Interviewer: What is the target?

Designer: A DUF59 domain-containing protein from a Candidatus Woesearchaeota archaeon, possibly just one domain of it.

Interviewer: And the site?

Designer: A patch of helices, strands and loops mixing acidic, polar and hydrophobic side chains. Structures and outcomes alike come from computation here, not from experiment.

Interviewer: Here is the target sequence: MISKKELIEIFEDVIDPEINIDIWTMGLIYDYKIEKDRVWIKMTFTTPTCPFGPELIEEIKSKVLNKGLEFCDIDITFEPPWKPSEDLKEMLGIVD

The starting binder is this nanobody: QVQLQESGGGLVQAGGSLRLSCAASGRTDDITMMAWFRQTPGKEREFVAAIMWSRGTTLYADSVKGRLTISRGNAKNTVSLQMNVLKPDDTAVYYCAAFGREVGDYNTYWGQGTQVTVSS

The two are predicted to dock like this:
Amino acid sequence: MISKKELIEIFEDVIDPEINIDIWTMGLIYDYKIEKDRVWIKMTFTTPTCPFGPELIEEIKSKVLNKGLEFCDIDITFEPPWKPSEDLKEMLGIVD
Amino acid sequence: QVQLQESGGGLVQAGGSLRLSCAASGRTDDITMMAWFRQTPGKEREFVAAIMWSRGTTLYADSVKGRLTISRGNAKNTVSLQMNVLKPDDTAVYYCAAFGREVGDYNTYWGQGTQVTVSS
């Protein structure tokens, strides 16, 4: 069974290649559930057309399964769409 | 609840250097990033530099790139801003910020600021 801390550390190690910030700090993880032999993850990307989506999904799954779990389910959603905080937008240079 | 204490501000001649420090205390476990912002009177606060807590990745505003360096301090939960080749335009109140994140939650913590004054 993976701990909450271990799972968050995995998210912090997965970098969005367009922005060079980890997916946890960016707020791309919407929810997760940890069970004895599996993890379920609900997450998004900065846009629906993110070209790195499949690679990011595989990286997350690989890191979770390397902790000895049997199964890692990743649910991609854009509801709600990703909306960083105003402070984060300012740091990342994102202008709407 | 996170408390931030800045130090190291002061008066310096143009071309000089200062090192700012910020220490975070309290419940620091969920901090993912620490940053420096600055503000001159009558203007909006502007971003200066940030450091990601887990990997040490740094970000810089274009206006300070190459002159200011953010790094982790020697003490736990401390960041530093090394400020070199200072210009009068760098005169501002410098604020430390810490960013905490949980699933569905986001908290920003601010220090009280430290004054940096660069004379010509």

Numbering is sequential along each chain, with no antibody scheme. With the starting binder as our working design, is a variant carrying T57N and N107T predicted to hold onto the target as well?

Designer: Yes, and it is predicted to hold even better. In CDR2, T57 only grazes target N20, whereas asparagine rests against it and hydrogen-bonds to its backbone. Position 107, in CDR3, has no lasting contact either way, and binder Y106 loses a hydrogen bond to target S85. The asparagine's bond is a plausible cause, but the changes come together, so neither gets the credit. Both are carried forward.

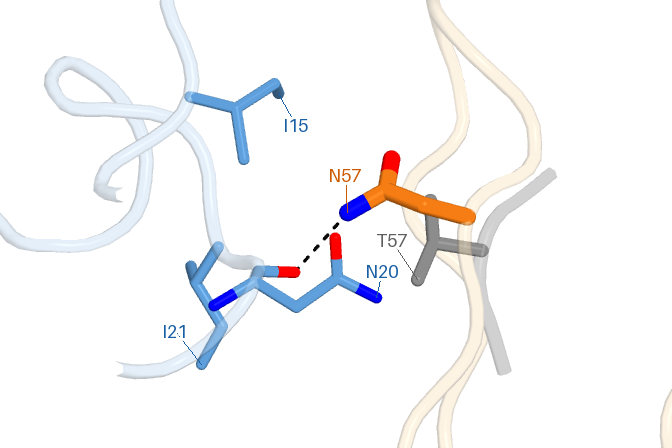
T57N near target I15, N20 and I21, with the old side chain gray, the new one orange and target residues blue. Only one of the repeated predictions is pictured each time, with dashes for its possible hydrogen bonds; a bond that most other predictions lack is treated as absent in the text.

Interviewer: I only have budget for variants expected to improve binding. Does L59G qualify?

Designer: It doesn't; predicted binding falls sharply. In the working design, this CDR2 leucine lies against target M91. With glycine, the binder finds no reliable placement. Removing the side chain probably gives up a useful hydrophobic contact and may also loosen the backbone. L59 stays.

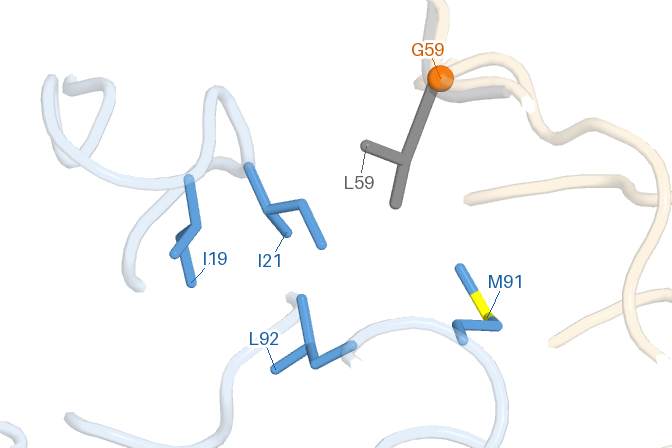
L59G, laid onto the earlier design's pose, near target I19, I21, M91 and L92.

Interviewer: Is L59A predicted to bind more weakly than the working design, or more strongly?

Designer: More weakly, by the prediction, though the drop is smaller than with glycine. The binder's placement is again uncertain. Alanine's methyl group is presumably too short to replace leucine against target M91, so leucine remains.

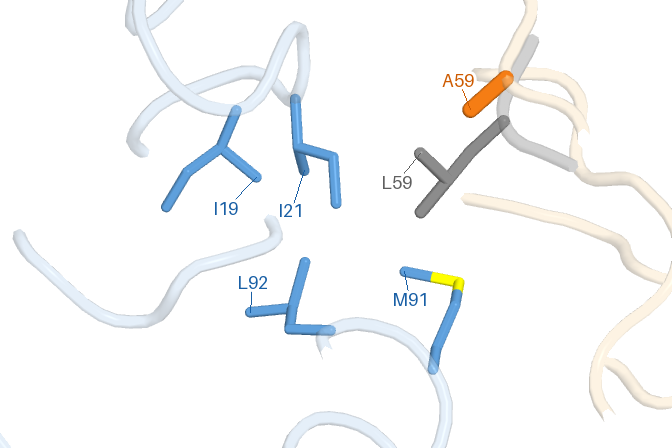
L59A beside target I19, I21, M91 and L92.

Interviewer: Were the binder to carry S54K, how would it fare?

Designer: Likely on par with the working design. Serine and lysine at this CDR2 position both lean on target E12. A positive charge beside a glutamate looks attractive, but no salt bridge appears in the model. The change isn't kept.

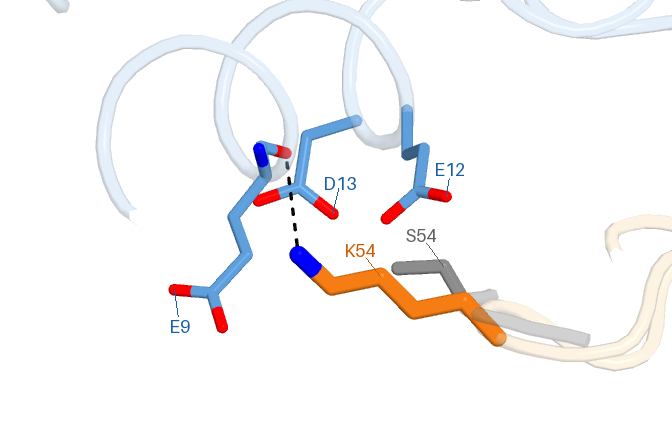
S54K near target E9, E12 and D13.

Interviewer: If T32L went in, would the complex be more or less stable?

Designer: Much less stable, as modelled. Binder T32, in CDR1, nestles against target W24 and T25 and hydrogen-bonds to T25. Leucine leaves the binding geometry unresolved. It has no hydroxyl and takes more room, and either could matter. Threonine stays.

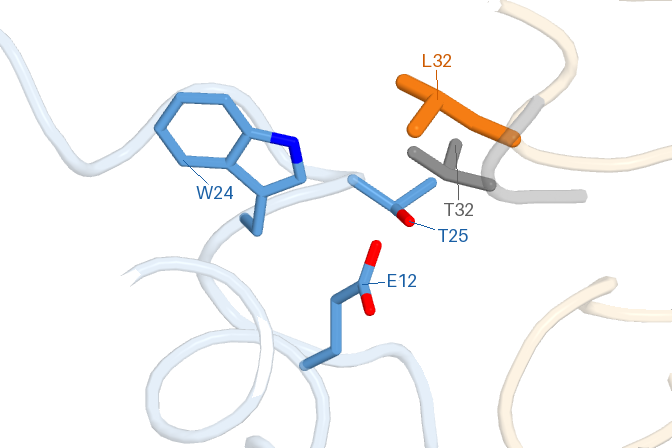
T32L with target E12, W24 and T25.

Interviewer: In the model, does the R55E variant hold on as well as the working design?

Designer: No, it is predicted to hold far less well. R55, in CDR2, lies against target D13, forms a salt bridge with it and hydrogen-bonds to its backbone. Glutamate gives no dependable model of the complex, plausibly because it replaces attraction with repulsion. We keep arginine.

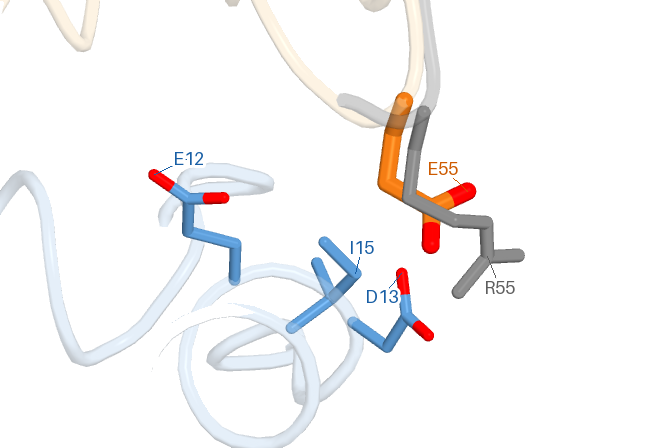
R55E near target E12, D13 and I15.

Interviewer: Would R55N together with Y106K earn a place in my budget?

Designer: No; computed binding drops steeply. The pair removes the arginine that grips target D13 and the CDR3 tyrosine that rests on target S85, and no convincing arrangement emerges. Neutral asparagine cannot form a salt bridge, but the blame can't be divided between the changes. Neither is kept.

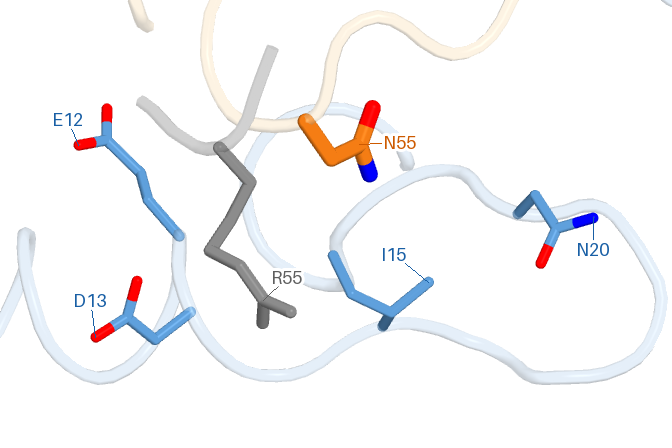
R55N near target E12, D13, I15 and N20.

Interviewer: Is R55G on its own expected to be a weaker binder or a stronger one?

Designer: Far weaker, most likely, and the model cannot settle on a position for it. Glycine brings no negative charge toward target D13, so repulsion cannot be the whole story at this position. Losing arginine's charge and reach seems to be enough. R55 remains.

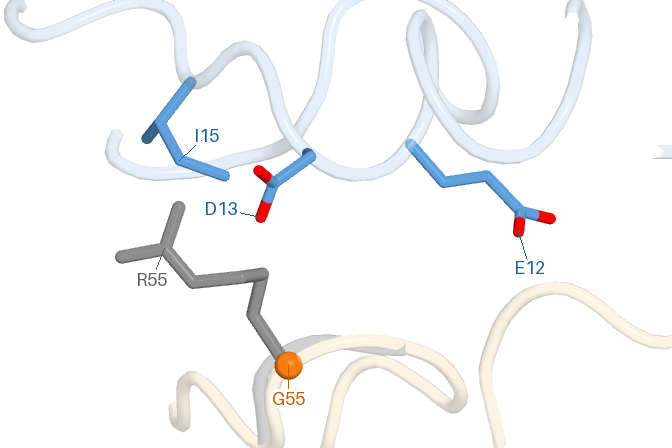
R55G beside target E12, D13 and I15.

Interviewer: How would a binder with T32N compare?

Designer: Likely much worse than the working design, with no trustworthy placement. Asparagine can hydrogen-bond, yet it substitutes no better than leucine. I infer that threonine's compact, branched shape and the position of its hydroxyl suit target W24 and T25, and polarity alone won't do. The change is dropped.

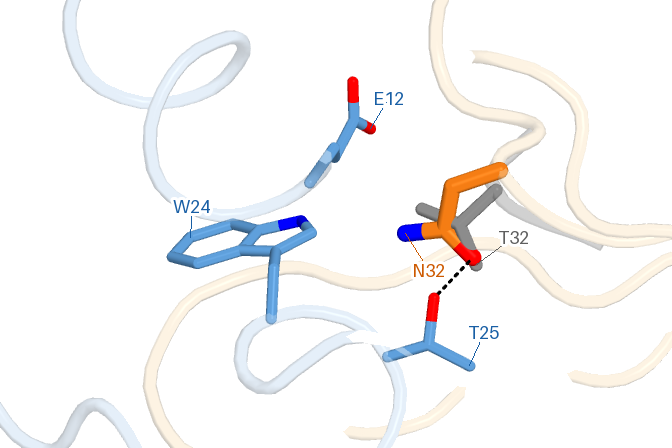
T32N with target E12, W24 and T25.

Interviewer: Would M52A make the complex more or less stable?

Designer: More stable, in the prediction. The CDR2 methionine presses on target I21, while alanine only brushes I21 and D22. Binder S54 and R101 gain hydrogen bonds to the backbones of target E12 and T25, respectively, although R101 loses one to target W24 and binder T32 slips off that tryptophan. Less bulk may let the neighboring loops settle better. M52A joins the working design.

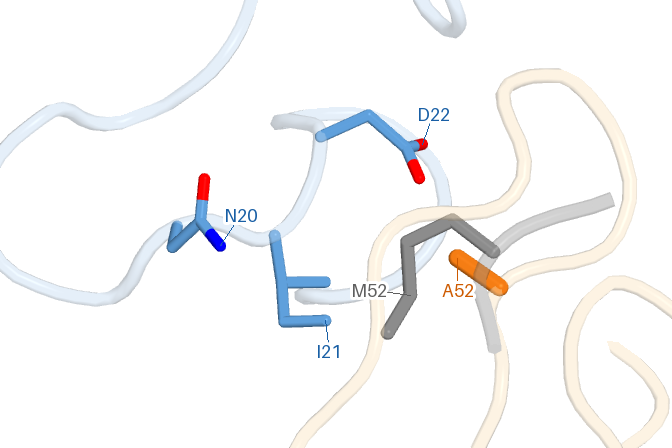
M52A near target N20, I21 and D22.

Interviewer: Is the binder expected to keep its hold with Y106G?

Designer: Yes, and the predicted hold improves. Tyrosine rests on target S85, whereas glycine hardly reaches target D87. Elsewhere, binder M33 and F47 pick up target L92 and binder A35 meets target M91, while F47 gives up target E90 and M91. Removing the ring may let this face of the nanobody seat better on the hydrophobic pair, M91 and L92. We carry it forward.

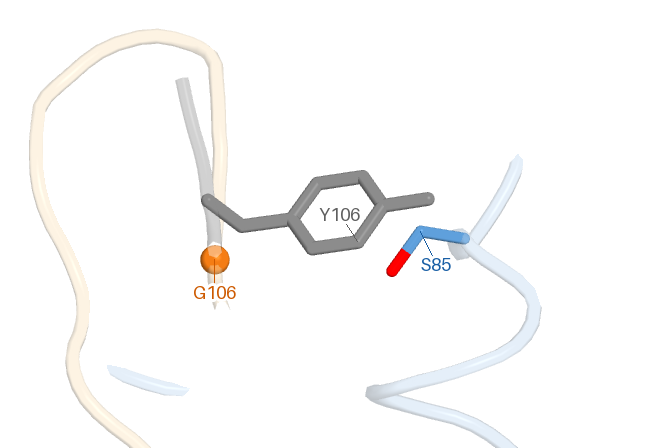
Y106G beside target S85.

Interviewer: Does F99P qualify as an improvement worth paying for?

Designer: It doesn't; predicted binding goes down a long way. This CDR3 phenylalanine spans target T25, D87, L88 and M91, and proline retains only L88 and M91. The binder shifts, making some new contacts but losing the hydrogen bond from its T32 to target T25. The broad ring probably fills a space that proline cannot, and proline also constrains the backbone. F99 stays.

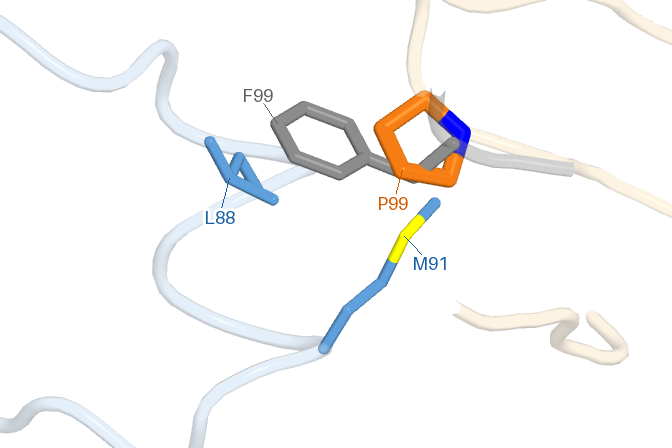
F99P, with the old binder laid onto the new pose, near target L88 and M91.

Interviewer: Would G100S with E102T be expected to bind more weakly or more strongly?

Designer: More strongly, the prediction says. Both are in CDR3. Position 100 makes no persistent contact before or after, and position 102 just skims target W24 in both forms. Meanwhile, binder R101 actually loses some contact with target W24 and T25. The contacts don't explain the gain, and neither change is tested alone. Both enter the working design.

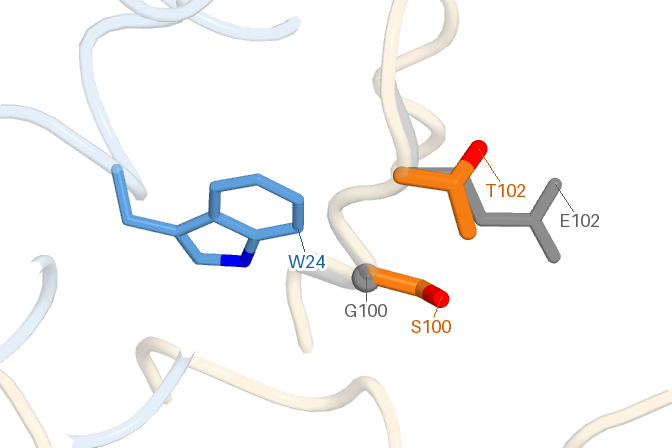
E102T and G100S near target W24.

Interviewer: Suppose the binder carried R55G and R101Q. How would it fare?

Designer: Likely far worse. R55 now touches target I15 as well as D13, and glycine keeps neither. R101 lies on target W24 and G27 and bonds to the T25 backbone, but glutamine ends up against target W82 as the binder moves. R55G was already very costly alone, so this says little about R101Q itself. Both arginines stay.

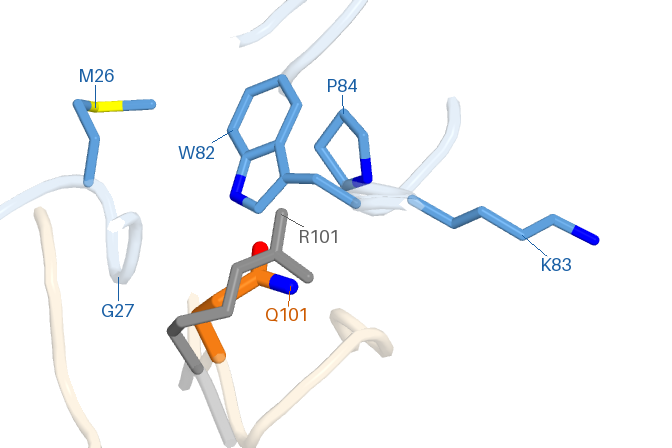
R101Q, with the old binder laid onto the new pose, near target M26, G27, W82, K83 and P84.

Interviewer: With T108Y, is the complex more or less stable?

Designer: Much less stable, according to the model. Binder T108, in CDR3, touches target D87 and M91 and makes a backbone hydrogen bond with D87. Tyrosine keeps both contacts but bonds to the target L88 backbone instead. Binder F47 regains target E90 and M91, but binder R45 loses its salt bridge to E90, F37 leaves E90, and M33 leaves target L92. The large ring seems to disturb the surrounding fit, so threonine stays.

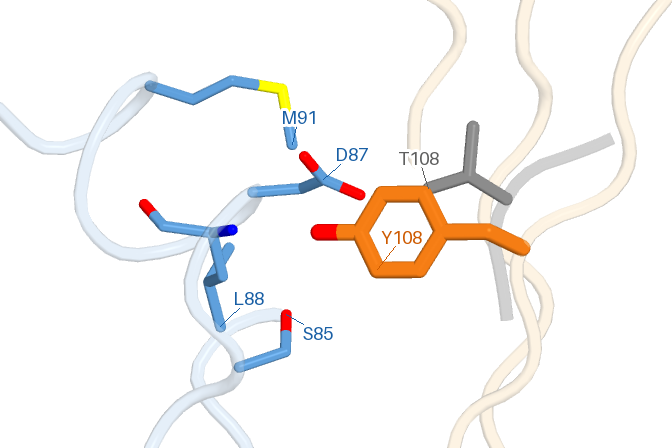
T108Y among target S85, D87, L88 and M91.

Interviewer: Is a variant with S54Y and L59M predicted to hold on as well?

Designer: No, it is expected to hold much less well. Tyrosine trades serine's contact and backbone bond with target E12 for contacts with target I8 and W24. Methionine keeps target L92 but loses I21, both of which leucine now touches. The binder shifts, and its T32 parts from target T25. Either change could be responsible, and neither is kept.

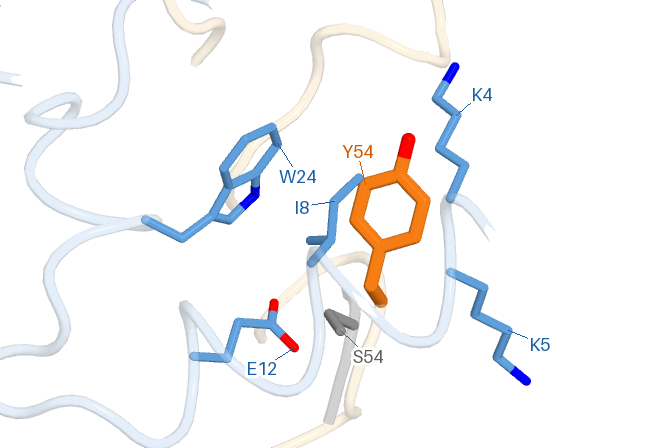
S54Y, with the old binder laid onto the new pose, near target K4, K5, I8, E12 and W24.

Interviewer: Should my budget cover A97Q with V103M?

Designer: No; modelled binding falls heavily. In CDR3, alanine scarcely meets target M91, and glutamine only skims M91 and D87. Methionine keeps valine's contacts with target W24 and Y32 and adds D31. Despite gains elsewhere, binder M33 and F47 lose target L92, and binder A35 loses M91. The added bulk may unseat that hydrophobic patch, though I can't say through which change. Both are left out.

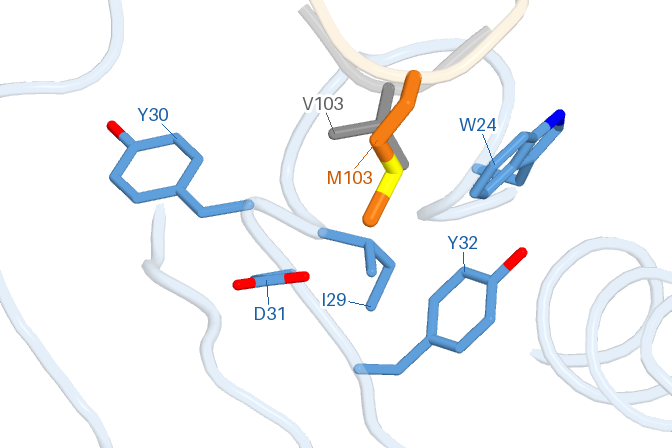
V103M near target W24, I29, Y30, D31 and Y32.

Interviewer: In the present working design, is R55E predicted to bind more weakly or more strongly?

Designer: Far more weakly, by the prediction. This time the model does place the glutamate, still against target D13 and I15. The salt bridge and backbone bond are gone, however, and two negative charges sit close together. Touching the same residues appears insufficient without the right chemistry. R55 is retained.

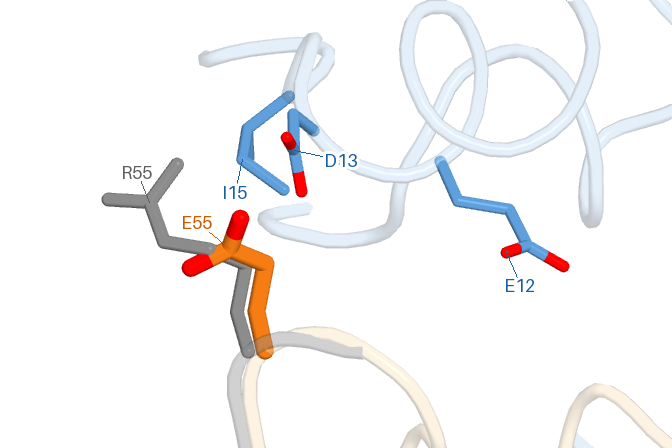
R55E against target E12, D13 and I15.

Interviewer: Which design comes out best overall?

Designer: The one carrying M52A, T57N, G100S, E102T, Y106G and N107T. It is predicted to bind far better than the starting nanobody, with a confidently modelled interface.

Its sequence is: QVQLQESGGGLVQAGGSLRLSCAASGRTDDITMMAWFRQTPGKEREFVAAIAWSRGNTLYADSVKGRLTISRGNAKNTVSLQMNVLKPDDTAVYYCAAFSRTVGDGTTYWGQGTQVTVSS

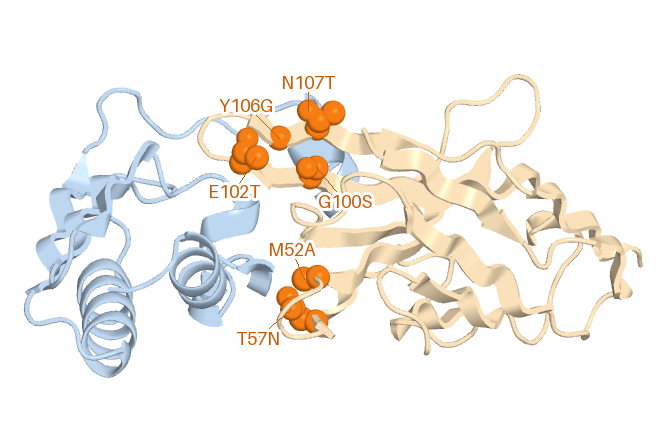
The whole final complex, with the target pale blue, the binder pale orange and side chains that differ from the start as orange spheres.

Interviewer: So what does this target want from a binder?

Designer: The predictions favor arginine at binder position 55 to pair with target D13, a compact threonine at 32 to bond with target T25, a broad phenylalanine at 99 across target T25, D87, L88 and M91, and leucine at 59 by target I21 and L92. They prefer threonine to tyrosine at 108, beside target D87, and small residues at 52 and 106, where less bulk seems to help the rest fit.

Other contacts in the best model are not individually shown to be necessary. Binder M33, A35, F37 and F47 cover target M91 and L92, R45 pairs with target E90, and R101 and V103 flank target W24. Binder S54, N57 and R101 bond to the target's backbone.

The predictions argue against an acid or glycine at 55, leucine or asparagine at 32, shortening 59, proline at 99 and a large ring at 108. A new contact or a promising charge is worth little if the surrounding fit doesn't benefit.